# Substitutions in a nanobody against an Amycolatopsis nuclease family protein

The target is a PD-(D/E)XK nuclease family protein from Amycolatopsis.

Target sequence: MTAGTAATADAITGLLTGYTFTWTNEGELAGQLAAVLSAAGIDVRREARLGPRCRIDLLTGRVGIEVKVKGTAEDVARQLQRYAATGAVDELVLATTRAAHRDMPAELGGVPVTVAYLVHLA

Starting nanobody, numbered sequentially rather than by an antibody scheme: QVQLVESGGGLVQAGGSLRLSCAASGRGVRILEMGWFRQAPGKERDIVAAISISGGDTYYADSVKGRFTISRDNAKNTVYLQMNSLKPEDTAVYYCNAISPGTRTRTISSSWGQGTQVTVSS

The predicted pose of the binder on its target:
Amino acid sequence: MTAGTAATADAITGLLTGYTFTWTNEGELAGQLAAVLSAAGIDVRREARLGPRCRIDLLTGRVGIEVKVKGTAEDVARQLQRYAATGAVDELVLATTRAAHRDMPAELGGVPVTVAYLVHLA
Amino acid sequence: QVQLVESGGGLVQAGGSLRLSCAASGRGVRILEMGWFRQAPGKERDIVAAISISGGDTYYADSVKGRFTISRDNAKNTVYLQMNSLKPEDTAVYYCNAISPGTRTRTISSSWGQGTQVTVSS
Repeated sequence: MTAGTAATADAITGLLTGYTFTWTNEGELAGQLAAVLSAAGIDVRREARLGPRCRIDLLTGRVGIEVKVKGTAEDVARQLQRYAATGAVDELVLATTRAAHRDMPAELGGVPVTVAYLVHLA
Repeated sequence: QVQLVESGGGLVQAGGSLRLSCAASGRGVRILEMGWFRQAPGKERDIVAAISISGGDTYYADSVKGRFTISRDNAKNTVYLQMNSLKPEDTAVYYCNAISPGTRTRTISSSWGQGTQVTVSS
């Protein structure tokens, strides 16, 4: 009995960056990421509520995953800090197609942040 | 490649119901997730609902929660979208989507149906 438990931010990042995705918008990309995770036996919730007016794209256990295809690194960092402040996550993964997001701090609000830089095929 | 055949769209009065169907076919292709997107004129194509084929997990956009239900027939690779309590804001072309492994190693791709018009009159 292998429940989809104990997936770490590093394991999730390694899995997602091993694929190339074909998407046209953020919602489509988030769906493709969820499908890859589910096929690997990792239970994932989409649009998970972490608190009042606070929703993250994907959540598995206490690992939150935010998907970004646009936006500044500063705005993204602010959003991740809000997630960290909820106390609902022990780790954050930023799944991003933006090179500028690769310089995200390794920790925000006491929560480790791992960047999964995703390759897009046209 | 996965082929998707949609049906069930049409014209309906506000408060009414429609049921969309999407049958997937394709030689030897494993489908990871199926779902529905919609596109109103001048807008991006937005996710409506999705269902994981491997785990049976569902997702709904906030705008349709409680009114729409996605389901699948495991034997037929077919998904359904039951749309109740329809509003003029639901007017759009609805597209079936399937997520599957691409033809290249470790590529994830989406397949799309031709779309079916749903028009909700006030």

All structures and binding outcomes here are computed predictions, not measurements.

## Step 1: S109K and S110A

Predicted affinity following S109K and S110A turns out much lower. Both positions lie in the binder's CDR3 loop, where S109 rests against target T22 and S110 hydrogen-bonds to target E28 and Q32.

Alanine lacks the hydroxyl for those bonds, and lysine puts a long, charged chain next door. Either could be responsible, and the variant cannot be placed reliably on the target, so its new contacts are unknown. The starting design remains the running best.

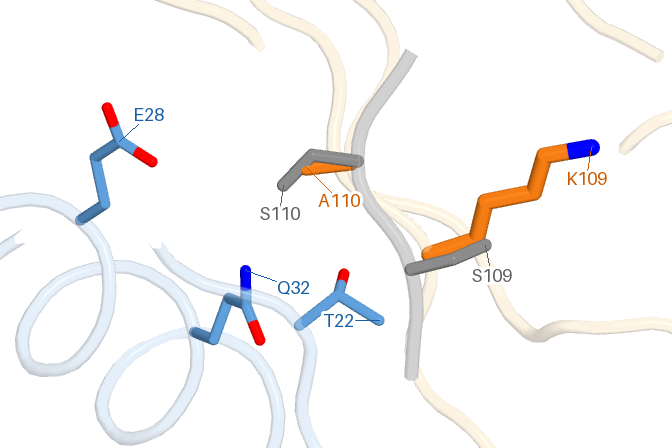
S109K and S110A beside target T22, E28 and Q32, with old side chains in gray, new ones in orange and target residues in blue. Each close-up shows one of several predicted models, with close polar atoms joined by dashes; the text goes by what most predictions agree on, which may be fewer bonds.

## Step 2: A50D and T107L

Together, A50D and T107L greatly weaken predicted binding. Beforehand, A50 in CDR2 grazes target R46, and T107 in CDR3 grazes target T20, T22 and L121.

Aspartate might pair with target R46, but binder E33 already does, and a second acid nearby could be unfavorable. Leucine, meanwhile, is less suited than threonine to an extended backbone. With no dependable model of the new complex, both explanations remain guesses. Neither substitution is kept.

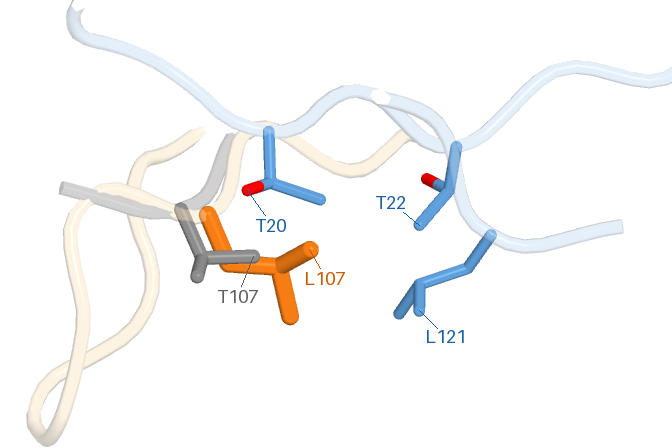
T107L with target T20, T22 and L121.

## Step 3: I108V

With I108V, modelled affinity for the target worsens sharply. Binder I108, in CDR3, nestles against target Y19, F21, Q32 and V36, while its backbone hydrogen-bonds to the backbone of target T20 and T22.

Valine is only one carbon smaller, yet no convincing bound arrangement emerges. The starting design appears to depend on filling this largely hydrophobic patch, and it remains the running best.

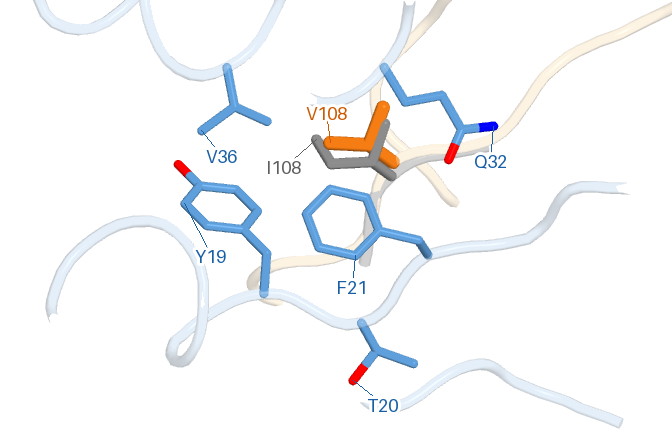
I108V among target Y19, T20, F21, Q32 and V36.

## Step 4: Y59H

For binding to the target, Y59H is predicted to be beneficial. The tyrosine in CDR2 lies against target R46 and E47, and histidine keeps the same partners.

A smaller polar ring may suit these charged neighbors, but the contacts themselves do not explain the gain. Y59H is carried forward into the new running best.

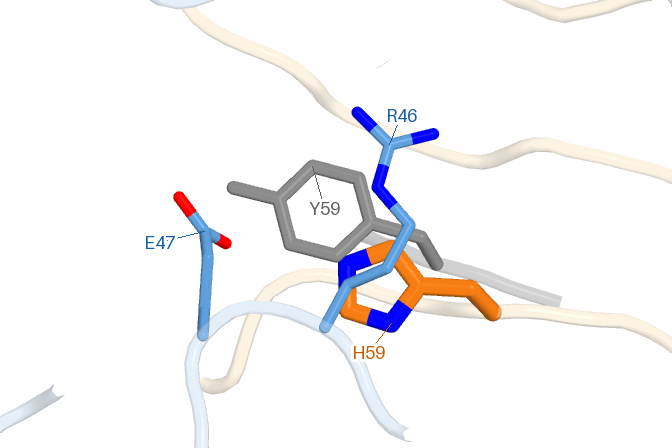
Y59H next to target R46 and E47.

## Step 5: R106Y and S110R

Computed affinity following R106Y and S110R turns out far lower. In the running best, CDR3 residue R106 leans on target G18 and Y19 and shares a backbone hydrogen bond with target T20. Binder S110 fits against target E28, bonding to it and to Q32.

Tyrosine removes a flexible positive side chain, while arginine demands much more room than serine. The variant has no trustworthy placement, and this step cannot separate the two effects. Both substitutions are dropped.

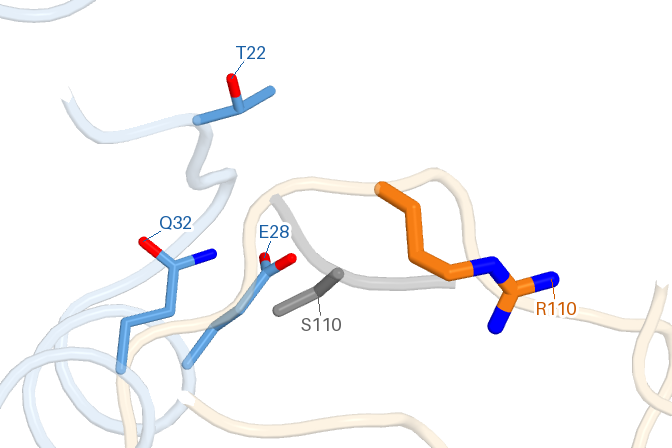
S110R near target T22, E28 and Q32, with the variant overlaid on the earlier design's pose.

## Step 6: I108V

I108V, now made alongside the retained H59, weakens predicted binding. This time the complex can be inspected. Binder V108 keeps the backbone bonds to target T20 and T22 and still meets Y19, F21 and Q32, but it no longer reaches target V36.

That suggests isoleucine's extra carbon helps by extending the hydrophobic contact to V36 on the target helix. The running best keeps I108.

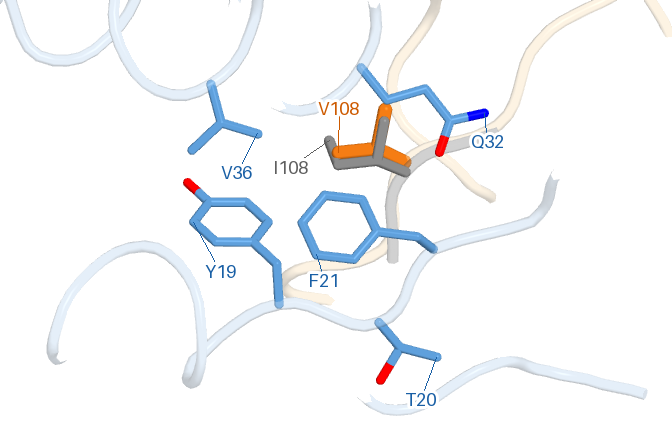
I108V with target Y19, T20, F21, Q32 and V36.

## Step 7: S54I

With S54I, predicted affinity for the target is roughly maintained. Neither serine nor isoleucine at this CDR2 position makes a lasting contact with the target, so the added hydrophobic surface presumably has nothing to bury itself against. The substitution is not carried forward.

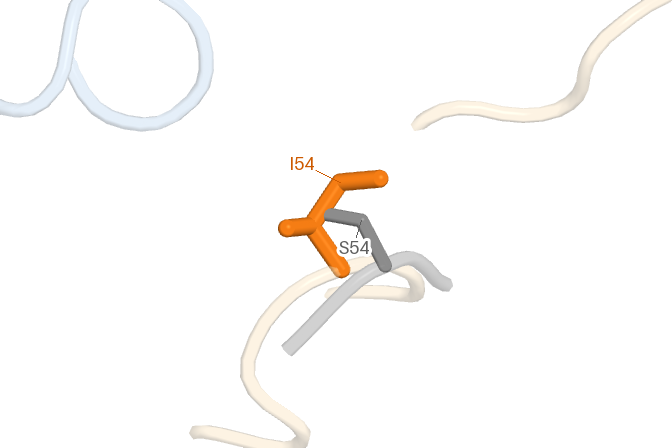
S54I, with no target residue near enough to be drawn.

## Step 8: G55T and P101V

For modelled binding, the combination of G55T and P101V is strongly beneficial. Neither original residue contacts the target consistently. Now T55 in CDR2 brushes target S38, and V101 in CDR3 sits against target Y19, an aromatic partner well suited to valine.

The interface also shifts elsewhere. Binder L32 gains contact with target V36 and A39, and binder E33 with target A35. Binder F37 and I99 lose their respective contacts with target G27 and G31, and the salt bridge from binder E44 to target K70 disappears.

Replacing glycine and proline changes the shapes a loop can adopt, which may let the nanobody settle differently. Neither substitution can take sole credit here, and both join Y59H in the running best.

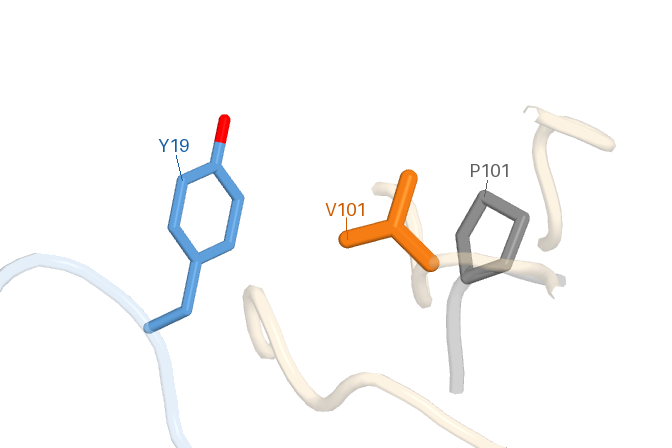
P101V beside target Y19.

## Step 9: A50E and S109E

Predicted affinity following A50E and S109E turns out lower. Binder A50 lightly touches target R46, whereas E50 finds no stable partner. Binder S109, which now hydrogen-bonds to target T22, gives way to a glutamate that only skims T22 and Q32.

The salt bridge between binder E33 and target R46 is also lost. As in step 2, an acid at position 50 may disturb that pairing, although neither step tests it alone. The running best is unchanged.

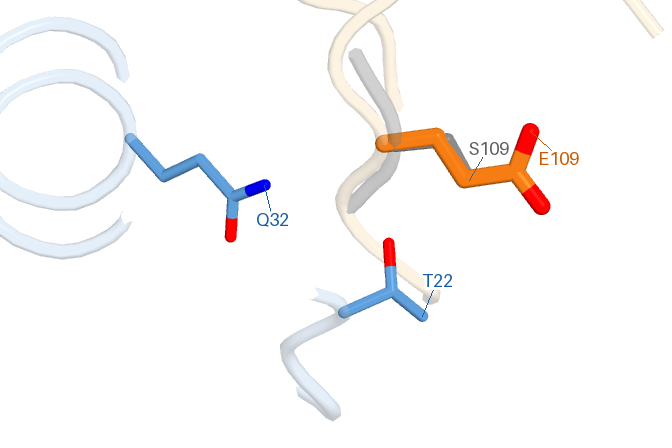
S109E with target T22 and Q32.

## Step 10: S54A and T55W

S54A with T55W has essentially no effect on computed binding. Binder position 54 gives up a faint contact with target A39. Binder W55 reaches well beyond threonine's light touch on target S38, lying against A3, A39 and G41 and hydrogen-bonding to the backbone of S38 and A39.

The added contacts bring no evident benefit, a reminder that a larger interface need not be a better one. The pair is not retained.

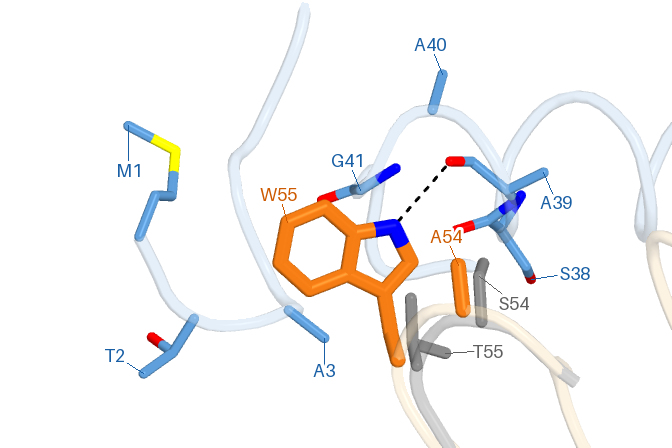
S54A and T55W near target M1, T2, A3 and S38 through G41.

## Step 11: T55V

With T55V, expected affinity holds about steady. Valine resembles threonine in shape but has a methyl in place of the hydroxyl, and it makes the same marginal contact with target S38. The hydroxyl therefore seems dispensable. T55 stays in the running best.

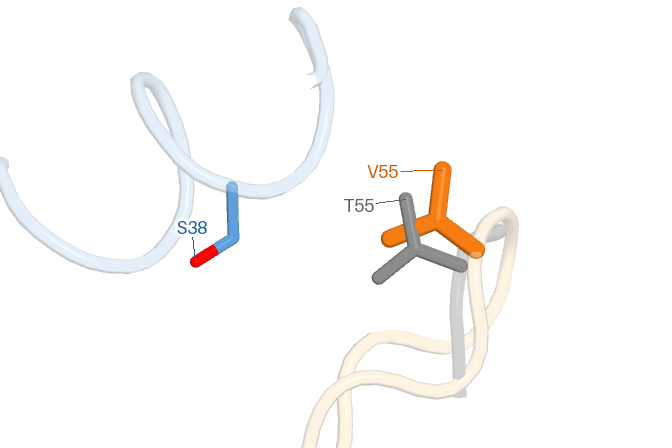
T55V beside target S38.

## Step 12: V101S

For predicted binding, V101S is highly detrimental. Binder V101 sits firmly against target Y19, while the smaller, polar serine hardly reaches it. Binder S52 gains a hydrogen bond to target S38 and binder I99 regains target G31, but these do not make up the loss.

This single substitution suggests that hydrophobic contact with Y19 matters. Given the tolerance at position 55, it also makes P101V the likelier contributor in step 8, without proving it. V101 is kept.

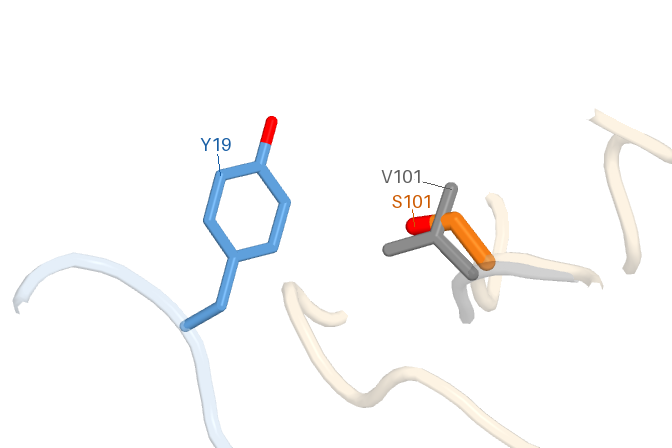
V101S next to target Y19.

## Step 13: D57S and I108V

Modelled affinity following D57S and I108V turns out about unchanged. In CDR2, D57 lies near the like-charged target D43, and serine removes that charge without forming a contact of its own. Binder V108 again keeps its backbone bonds but falls short of target V36.

Since I108V alone is unfavorable in steps 3 and 6, relief of repulsion may offset its cost. Alternatively, the interface formed in step 8 may tolerate valine better. Neither substitution is adopted.

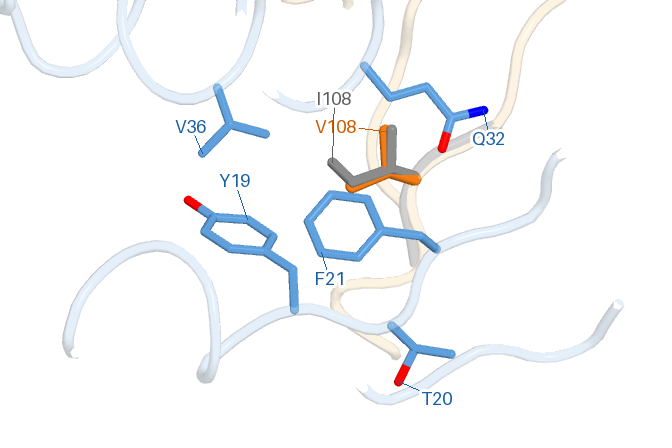
I108V amid target Y19, T20, F21, Q32 and V36.

## Step 14: S52N

S52N weakens predicted binding. Serine and asparagine at this CDR2 position both make only glancing contact with target S38 and A39, and binder I99 picks up target G31. The larger amide may fit awkwardly beside the helix, but the contacts offer no clear explanation. The running best keeps S52.

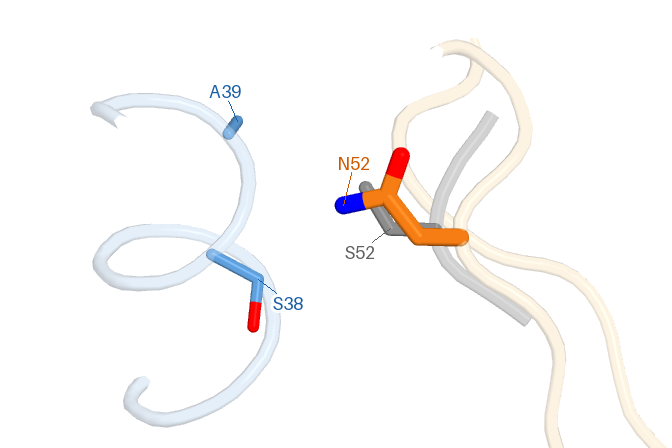
S52N with target S38 and A39.

## Step 15: S110R

With S110R alone, computed affinity worsens greatly. Arginine forms a salt bridge with target E28 but gives up serine's close fit there and its hydrogen bond to Q32. Binder I99 also loses contact with target Q32, while binder S52 gains a bond to target S38.

Complementary charge apparently cannot compensate for the extra bulk at this site, which may also account for part of the result in step 5. S110 is retained.

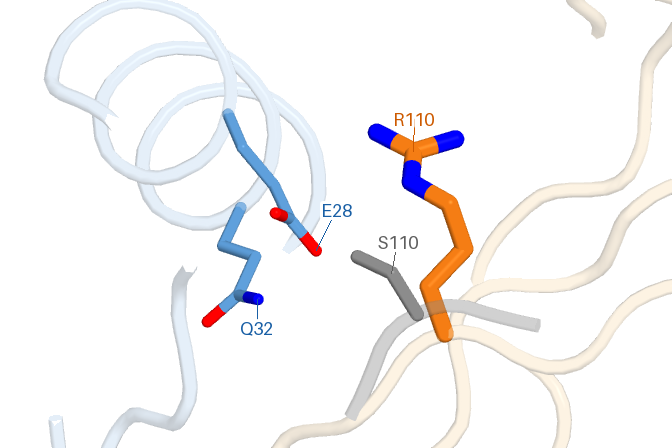
S110R beside target E28 and Q32.

## The final design

The best design overall comes from step 8. It carries G55T, Y59H and P101V and is predicted to bind much better than the starting nanobody.

Final sequence: QVQLVESGGGLVQAGGSLRLSCAASGRGVRILEMGWFRQAPGKERDIVAAISISTGDTHYADSVKGRFTISRDNAKNTVYLQMNSLKPEDTAVYYCNAISVGTRTRTISSSWGQGTQVTVSS

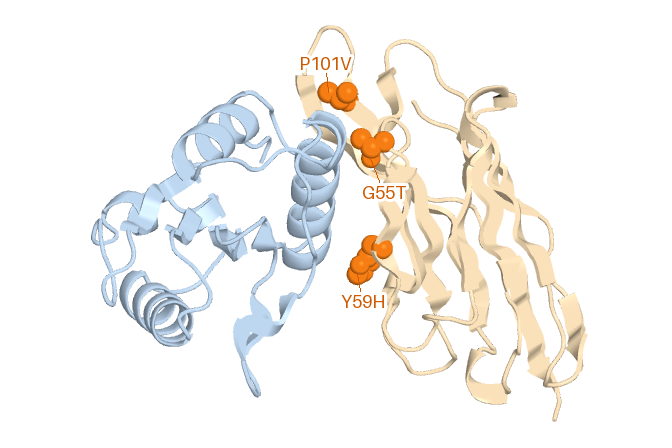
The final complex, with the target in pale blue, the binder in pale orange and the side chains from G55T, Y59H and P101V as orange spheres.

## What this target wants from a binder

The predictions favor a CDR3 that pairs its backbone with target T20 and T22, through binder R106 and I108, and covers the adjacent hydrophobic patch. They favor isoleucine at 108, long enough to reach target V36, and a nonpolar residue such as valine at 101 against target Y19. Small hydroxyl side chains suit the polar neighbors, with binder S110 bonding to target E28 and Q32 and binder S109 to target T22, though 109 is never varied alone.

Binder L32, E33 and I99 cover the target helix from Q32 to A39, but none is tested by substitution. At target R46, binder E33 supplies a salt bridge, and histidine is favored over tyrosine at 59. Binder positions 54 and 55 appear tolerant, and the value of removing the charge at 57 remains unresolved.

The predictions disfavor arginine at 110, serine at 101, asparagine at 52 and, when made alone, valine at 108. Acids at 50 and charged residues at 109 also warrant caution, although that evidence comes only from paired substitutions.